Side-chain changes in a minibinder against a KTSC domain-containing protein

The site on this KTSC domain-containing protein from Flavobacteriaceae posed a problem of mixed chemistry. A proline and a phenylalanine offered nonpolar surface amid serines, exposed backbone and charges of both signs, so a binder had to cover the former while satisfying the polar groups around them. All structures and binding outcomes described here were computed, not measured.

Target sequence: MINILKVICIILMVSCQPNDCEKLPNSFTSYQDGLSTVTNSTFAFIDQVDTSESSWIRGAQYYSCNNDFGFMVLSTDSKKYLHQGIPLSVWKEFKESPSFGSFYNRNIKGRYQLQLN

Starting 92-residue minibinder: SARRAAEEFIRALSERKGLSEEEARRIVADIEREARRLKEEAKRRGLSEDEVDDRLARIMVRVLRRHGISSLSKVPSPLRRFHRELMKVIMA

Structure prediction before any mutation:
Amino acid sequence: MINILKVICIILMVSCQPNDCEKLPNSFTSYQDGLSTVTNSTFAFIDQVDTSESSWIRGAQYYSCNNDFGFMVLSTDSKKYLHQGIPLSVWKEFKESPSFGSFYNRNIKGRYQLQLN
Amino acid sequence: SARRAAEEFIRALSERKGLSEEEARRIVADIEREARRLKEEAKRRGLSEDEVDDRLARIMVRVLRRHGISSLSKVPSPLRRFHRELMKVIMA
């Protein structure tokens, strides 16, 4: 019993890479490539907010390799929006906003666009 | 309800060091006064729900800052619930 738990822990530790940051491309072949890459990679810093109080935002996550800039994924009922180059300060202000939707529309929407090849 | 969300927010504010319940109630009263003015302006000018939402969020931040509260990390859920309930009142 103890031996099985130790083996499981060792397997998890061996397969746990520090993060995928050195492997990340500078640009992506498509929006869907960007979403898949970001959501399937490990990062140095990952954060999220509780969106239960929002009328239309269903999820928001921040993925960063350097604690200066990061990717943001914003989810609605209909689709996901991916942003690149979001300053950590902007993410922190978003988290503290009385309204995620208002902050997003004012400060993020139409900015921080994904870099495509 | 808006009153219940206001009382929850007052309680959350009152748990902060250096902030009395009386001051927390004054903050909420200031927000409510400005929200009533926003409701009248929205009706007069035909402001969209998005415009009202943004203005109310900015009112709440401004009033909090005026009372010396610049970090909101300790009150985000009660603050957002109060914003949501005030939106229902304004847009009713």

The starting design engaged the target through its third and fourth helices. Binder residues Ala57, Met60, Val61, Leu79, Arg80 and His83 surrounded target Pro98. Binder Asp53 hydrogen-bonded to target Ser99 and Ser102, while binder Asp54 formed a salt bridge with target Arg106, as did binder Arg81 and Arg84 with target Glu53. Each candidate was made from and compared with the best design so far, called the parent. All changes were in the binder.

In the Asp54Ala + Arg81Tyr variant, predicted recognition of the target was far poorer than in the parent. Ala54 kept a backbone hydrogen bond to target Ser102, and Tyr81 still lay against target Glu53, but the salt bridges to target Arg106 and Glu53 were gone from these positions. Removing complementary charges from both helices probably explained the loss.

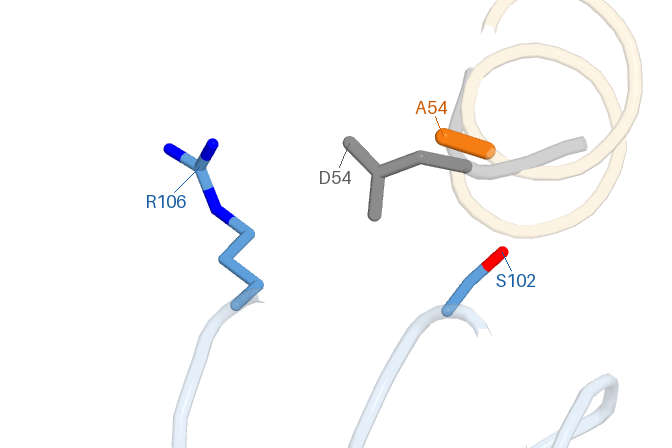
Asp54Ala near target Ser102 and Arg106, with the old side chain in gray, the new one in orange and target residues in blue. The close-ups each come from a single predicted structure, whose polar contacts are dashed; the text follows the consensus of the predictions, so the two can differ.

Our model estimated that Asp53Leu + Met60Arg greatly diminished binding. No reliable placement on the target emerged. Leucine could not reproduce the hydrogen bonds from Asp53 to the target serines, and arginine put a charge where methionine had covered target Pro98, so either change could have been responsible.

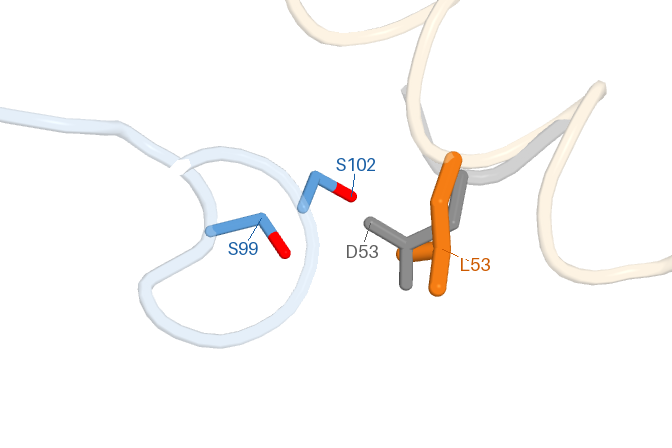
Asp53Leu, laid onto the parent's pose, with target Ser99 and Ser102.

The predicted outcome of Arg58Gln + Leu72Phe for engagement of the target was an improvement. Arg58, in the third helix, had held its positive charge close to target Arg106; glutamine kept the packing and presumably relieved the repulsion. In the loop before the fourth helix, Phe72 packed against target Glu96, which leucine had only grazed, and hydrogen-bonded to it through the binder backbone. Binder Asp54 took over the side-chain bond to target Ser102 from Asp53, and binder Arg80 gained a bond to the backbone of target Ser97. This candidate became the parent.

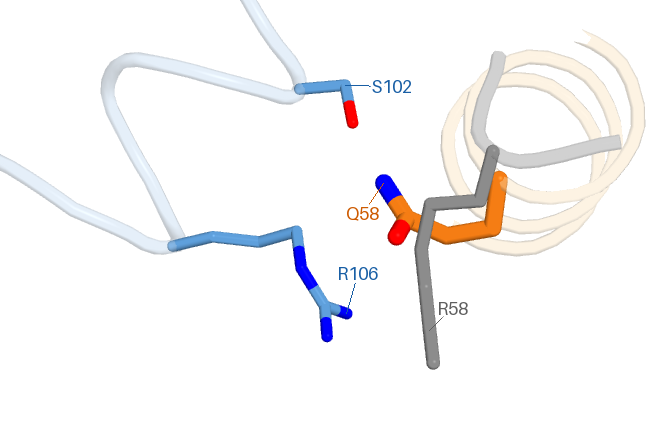
Arg58Gln with target Ser102 and Arg106.

Against the target, the Gln58Tyr + Met60Gln variant was predicted to perform worse than the parent. Tyr58 made no lasting contact where glutamine had rested on target Arg106, and the more polar Gln60 hardly reached target Pro98. The salt bridge from binder Asp54 also disappeared, suggesting a weaker hold on both target residues.

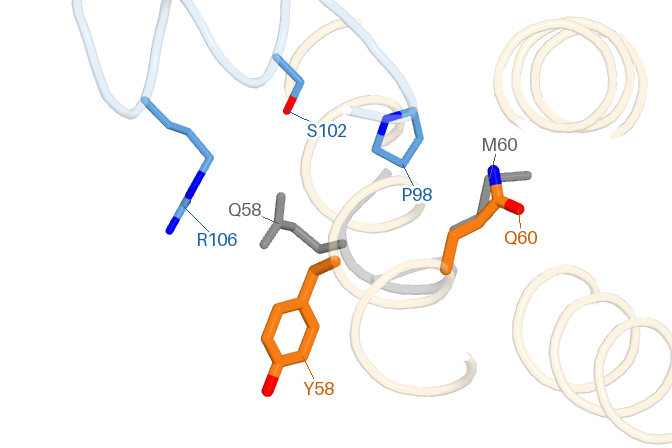
Gln58Tyr + Met60Gln with target Pro98, Ser102 and Arg106.

In the Val61Ile + Arg84Ala variant, the modelled bond with the target was stronger than in the parent. Ile61 continued to pack on target Pro98, and its extra carbon may have filled the space better. Ala84 gave up most of the arginine's contact with target Glu53, and binder Phe72 loosened from target Glu96, so the contacts did not readily explain the gain. Both changes were carried forward.

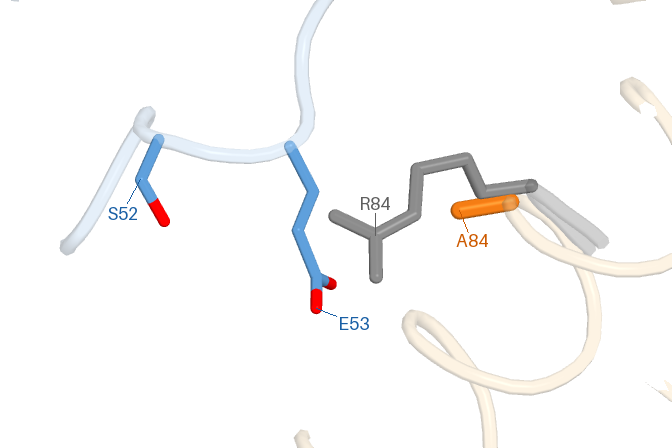
Arg84Ala with target Ser52 and Glu53.

With Ile61Val + His83Phe, predicted recognition was far poorer than in the parent. The complex could not be modelled with confidence. Because earlier designs had tolerated valine, suspicion fell mainly on position 83, where histidine had packed on target Pro98 and Ser99. A larger ring with no polar atoms may have suited that spot badly.

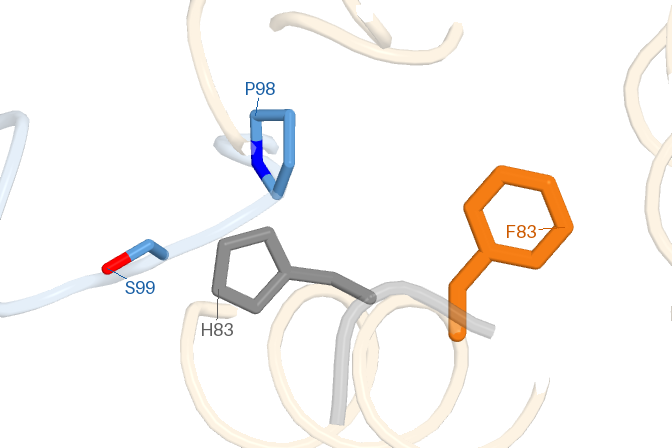
His83Phe, superimposed on the parent's pose, with target Pro98 and Ser99.

Our model estimated that Asp50Phe + Asp53Met sharply reduced binding. Asp50 had only brushed target Trp56, whereas Asp53 had hydrogen-bonded to target Ser99. The binder shifted, bringing both new side chains onto target Gly101 and Phe50 onto target Asn105 as well. This nonpolar packing apparently could not replace the original arrangement.

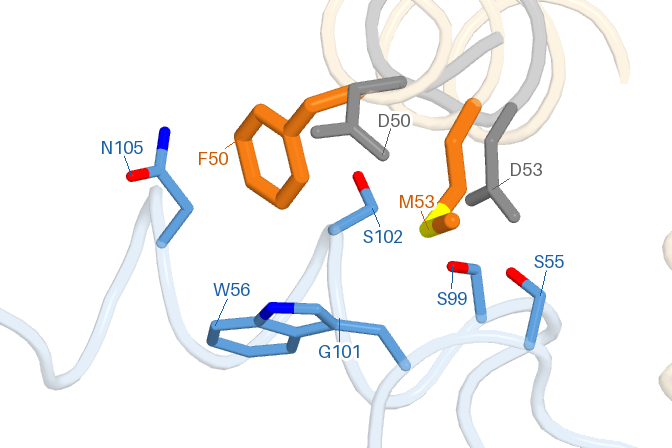
Asp53Met + Asp50Phe with target Ser55, Trp56, Ser99, Gly101, Ser102 and Asn105.

For Asp54Tyr + Phe72Tyr, the computed outcome was a large loss of engagement. Tyr54 packed on target Ser102 and Arg106 but lacked the aspartate's hydrogen bond and salt bridge. Position 72 stayed at the fringe of target Glu96, making position 54 the likelier cause. New bonds from binder Asp53 to target Ser102 and from binder Arg81 to target Glu53 did not compensate.

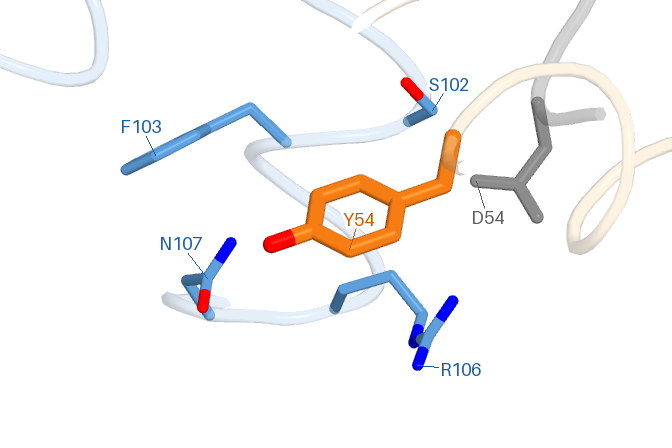
Asp54Tyr with target Ser102, Phe103, Arg106 and Asn107.

The Phe72His + Leu79Trp variant was expected to perform far worse than the parent. His72 lost what little contact phenylalanine had with target Glu96. In the fourth helix, Trp79 kept the leucine's packing on target Pro98, extended it to Ser97 and hydrogen-bonded to the Glu96 backbone. These added contacts left the result unexplained, although the bulky indole may have fitted poorly.

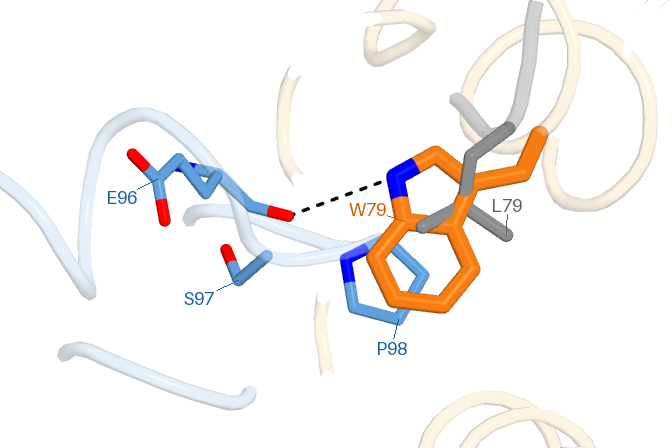
Leu79Trp with target Glu96, Ser97 and Pro98.

In the Asp50Thr + Ser71Ala variant, the predicted bond with the target was about as strong as in the parent. Position 50 traded a glancing contact with target Trp56 for one with Asn105, and position 71 lost a faint contact with target Glu96. Packing on Glu96 passed from binder Ser73 to Pro76. Both changed positions appeared peripheral in this parent, which was retained.

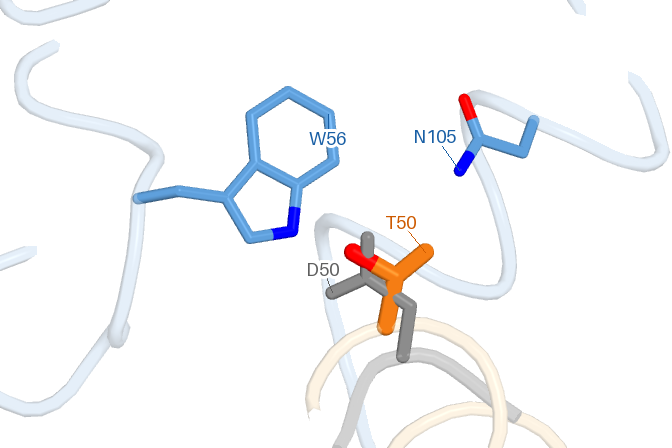
Asp50Thr with target Trp56 and Asn105.

In the Asp53Lys + Gln58Lys + Ile61Tyr + Arg80Gln variant, modelled recognition was far poorer than in the parent. No dependable pose was found. The changes reversed the charge beside target Ser99, restored a positive charge near target Arg106 and enlarged a side chain facing target Pro98. They also removed the arginine that had bonded to the backbone of target Lys95 and Ser97 and packed on Phe100. Their effects could not be separated.

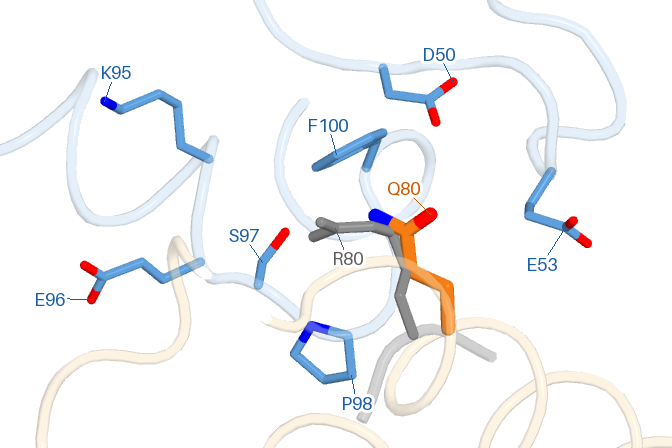
Arg80Gln with target Asp50, Glu53, Lys95, Glu96, Ser97, Pro98 and Phe100.

Our model estimated that Ile27Leu + Ile69Met + Pro76Ala + Arg81Lys boosted binding. Positions 27 and 69 made no steady contact with the target before or after, and Lys81 let go of target Glu53. Ala76 packed on target Glu96, which proline had barely reached. Binder Ser71 and the backbone of Phe72 now hydrogen-bonded to that glutamate, and Phe72 packed against it again. A better-seated loop was a plausible explanation, though no single change could be credited. This candidate became the parent.

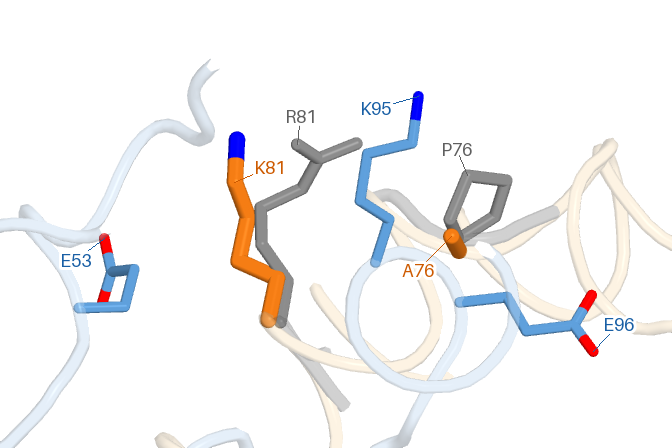
Pro76Ala + Arg81Lys with target Glu53, Lys95 and Glu96.

The predicted outcome of Asp50Glu + Asp53Glu + Leu79Phe + Arg80Met was a large loss of engagement. The binder's position became uncertain. The glutamates preserved charge but lengthened the side chains near target Trp56 and Ser99, while phenylalanine added bulk at target Pro98. Methionine could mimic the nonpolar stem of Arg80 but could not donate its hydrogen bonds to the target backbone.

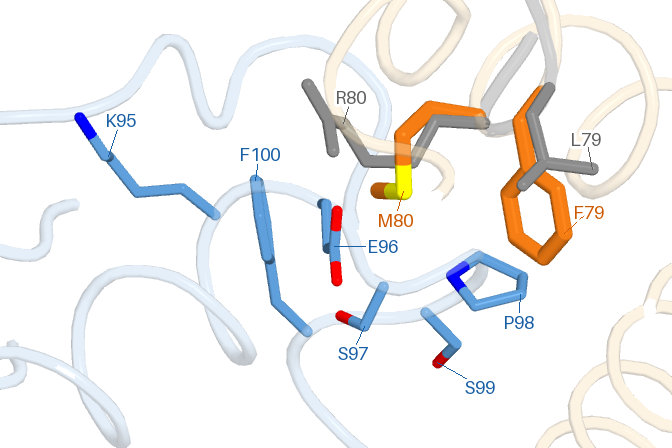
Arg80Met + Leu79Phe, laid onto the parent's pose, with target Lys95, Glu96, Ser97, Pro98, Ser99 and Phe100.

Against the target, Asp53Trp + Gln58Lys + Ala76Gly + Arg80Ser was predicted to perform far worse than the parent. No credible complex was obtained. Tryptophan replaced the small hydrogen-bond acceptor at target Ser99, and lysine brought like charge toward target Arg106. Glycine and serine removed side-chain atoms that had lain against target Glu96, Pro98 and Phe100. Any of these could have contributed.

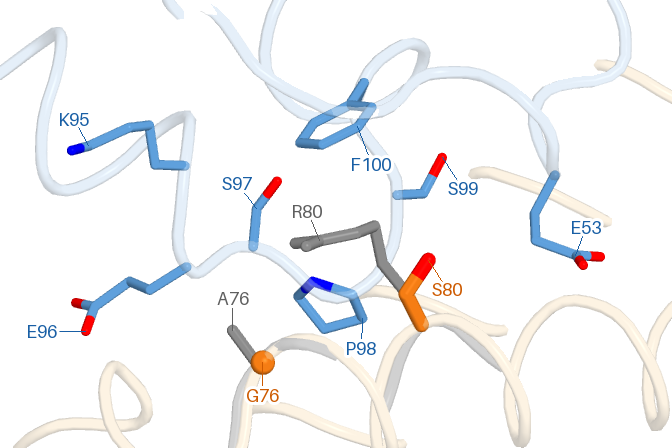
Arg80Ser + Ala76Gly, overlaid on the parent's pose, with target Glu53, Lys95, Glu96, Ser97, Pro98, Ser99 and Phe100.

In the Ala57Val + Phe72Trp + His83Gln + Ala84Gly variant, the computed bond with the target was weaker than in the parent. Val57 packed on target Pro98, Ser99 and Ser102, which alanine had only skimmed, and Trp72 added a bond to the backbone of target Glu96. However, Gln83 lost contact with target Ser99, and Gly84 no longer touched target Glu53. Binder Asp54 also lost its hydrogen bond to target Ser102 and its packing on Arg106, perhaps because valine pushed the third helix outward.

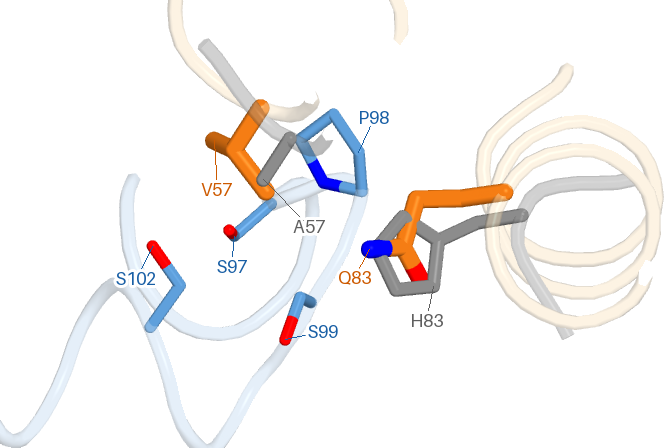
Ala57Val + His83Gln with target Ser97, Pro98, Ser99 and Ser102.

With Asp54Phe + Ser73Gln, expected recognition of the target was far poorer than in the parent. Gln73 preserved the loop's backbone bond to target Glu96. Phe54 packed on target Arg106 but could neither pair with its charge nor bond to target Ser102. Binder Glu51 formed a substitute salt bridge, yet contacts from binder Gln58, Ala76 and Arg80 were lost. As with alanine and tyrosine, the result suggested that position 54 needed its carboxylate.

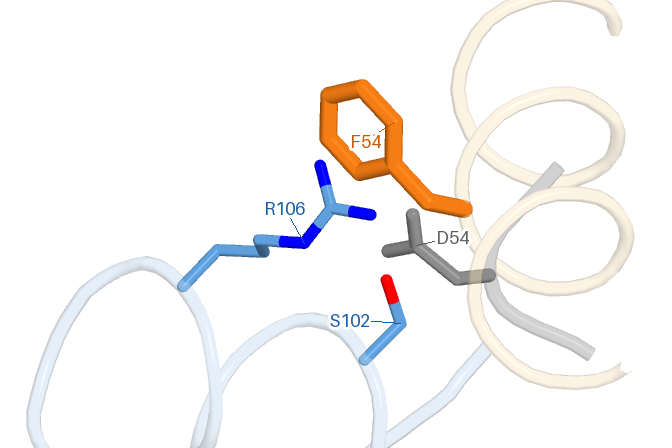
Asp54Phe with target Ser102 and Arg106.

Our model estimated that Ala57His + Ile61Phe greatly diminished binding. The binder could not be placed reliably. Both changes put rings where smaller aliphatic side chains had faced target Pro98, probably crowding the third helix against the target.

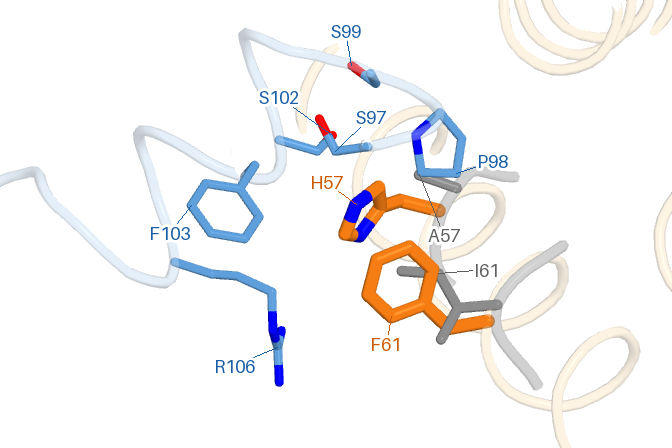
Ala57His + Ile61Phe with target Ser97, Pro98, Ser99, Ser102, Phe103 and Arg106.

For Ser73Pro + Leu79Lys, the modelled outcome was a large loss of engagement. The docking geometry was left unresolved. Proline has no amide hydrogen and could have broken the backbone bond from position 73 to target Glu96, while lysine introduced a charge into the nonpolar packing around target Pro98.

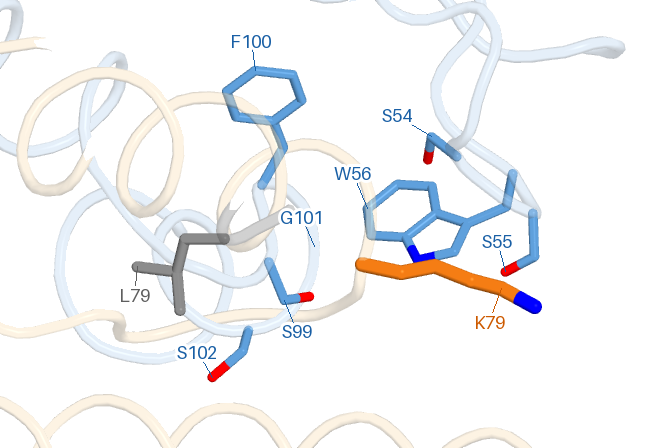
Leu79Lys, laid onto the parent's pose, with target Ser54, Ser55, Trp56, Ser99, Phe100, Gly101 and Ser102.

The Glu49Lys + Leu79Tyr variant was predicted to perform far worse than the parent. It yielded no trustworthy pose. Glu49 had only grazed target Ser55, so the change beside target Pro98 was the likelier cause. Tryptophan, phenylalanine, lysine and tyrosine at position 79 had all accompanied large losses, consistent with a space that suited leucine's size and shape, though none was tested alone.

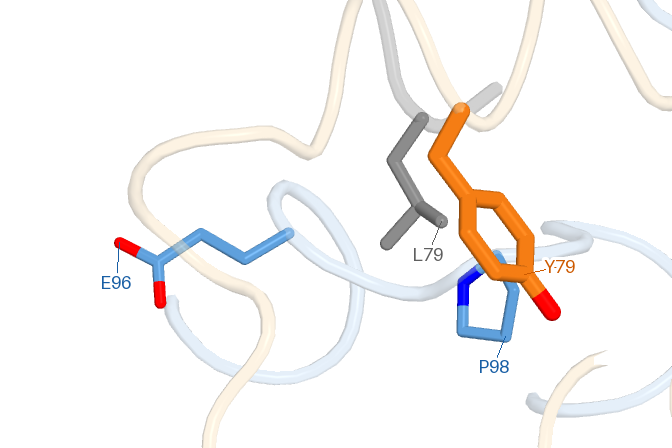
Leu79Tyr with target Glu96 and Pro98.

The best design overall was the Ile27Leu + Ile69Met + Pro76Ala + Arg81Lys candidate, which also inherited Arg58Gln + Leu72Phe and Val61Ile + Arg84Ala. Its interface was modelled with confidence, and its predicted binding was far better than that of the starting design.

Final sequence: SARRAAEEFIRALSERKGLSEEEARRLVADIEREARRLKEEAKRRGLSEDEVDDRLAQIMIRVLRRHGMSSFSKVASPLRKFHAELMKVIMA

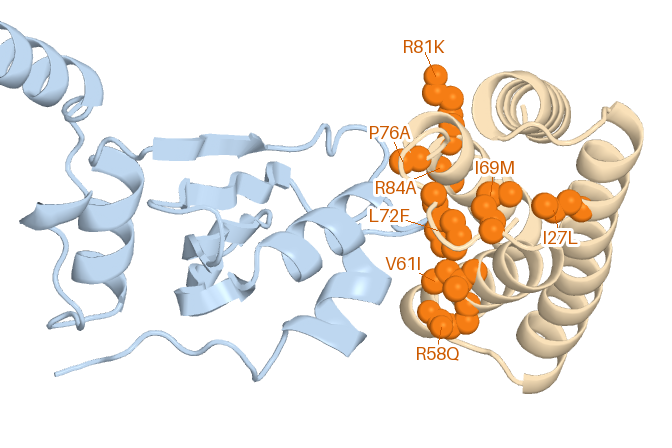
The final complex, with the target in pale blue, the binder in pale orange and side chains that differ from the start as orange spheres.

The predictions favored a close-fitting cover for target Pro98, built from nonpolar Met60, Ile61 and Leu79 on the binder, with His83 alongside and a small residue at 57. Around it they favored binder Asp53 bonded to target Ser99, Asp54 paired with target Ser102 and Arg106, and a neutral glutamine at 58. Binder Arg80 supplied hydrogen bonds to the backbone of target Lys95 and Ser97 and packed on Pro98 and Phe100, although it was only ever changed together with Asp53. Target Glu96 was best held by the Ser71 hydroxyl and the backbone of Phe72 and Ser73, with packing from Phe72 and Ala76. Contacts with target Glu53 appeared dispensable. The predictions disfavored new rings or charges at binder positions 57, 60, 61 and 79, positive charge beside target Arg106, and replacement of Asp53, Asp54 or Arg80, even where a larger side chain offered more contact.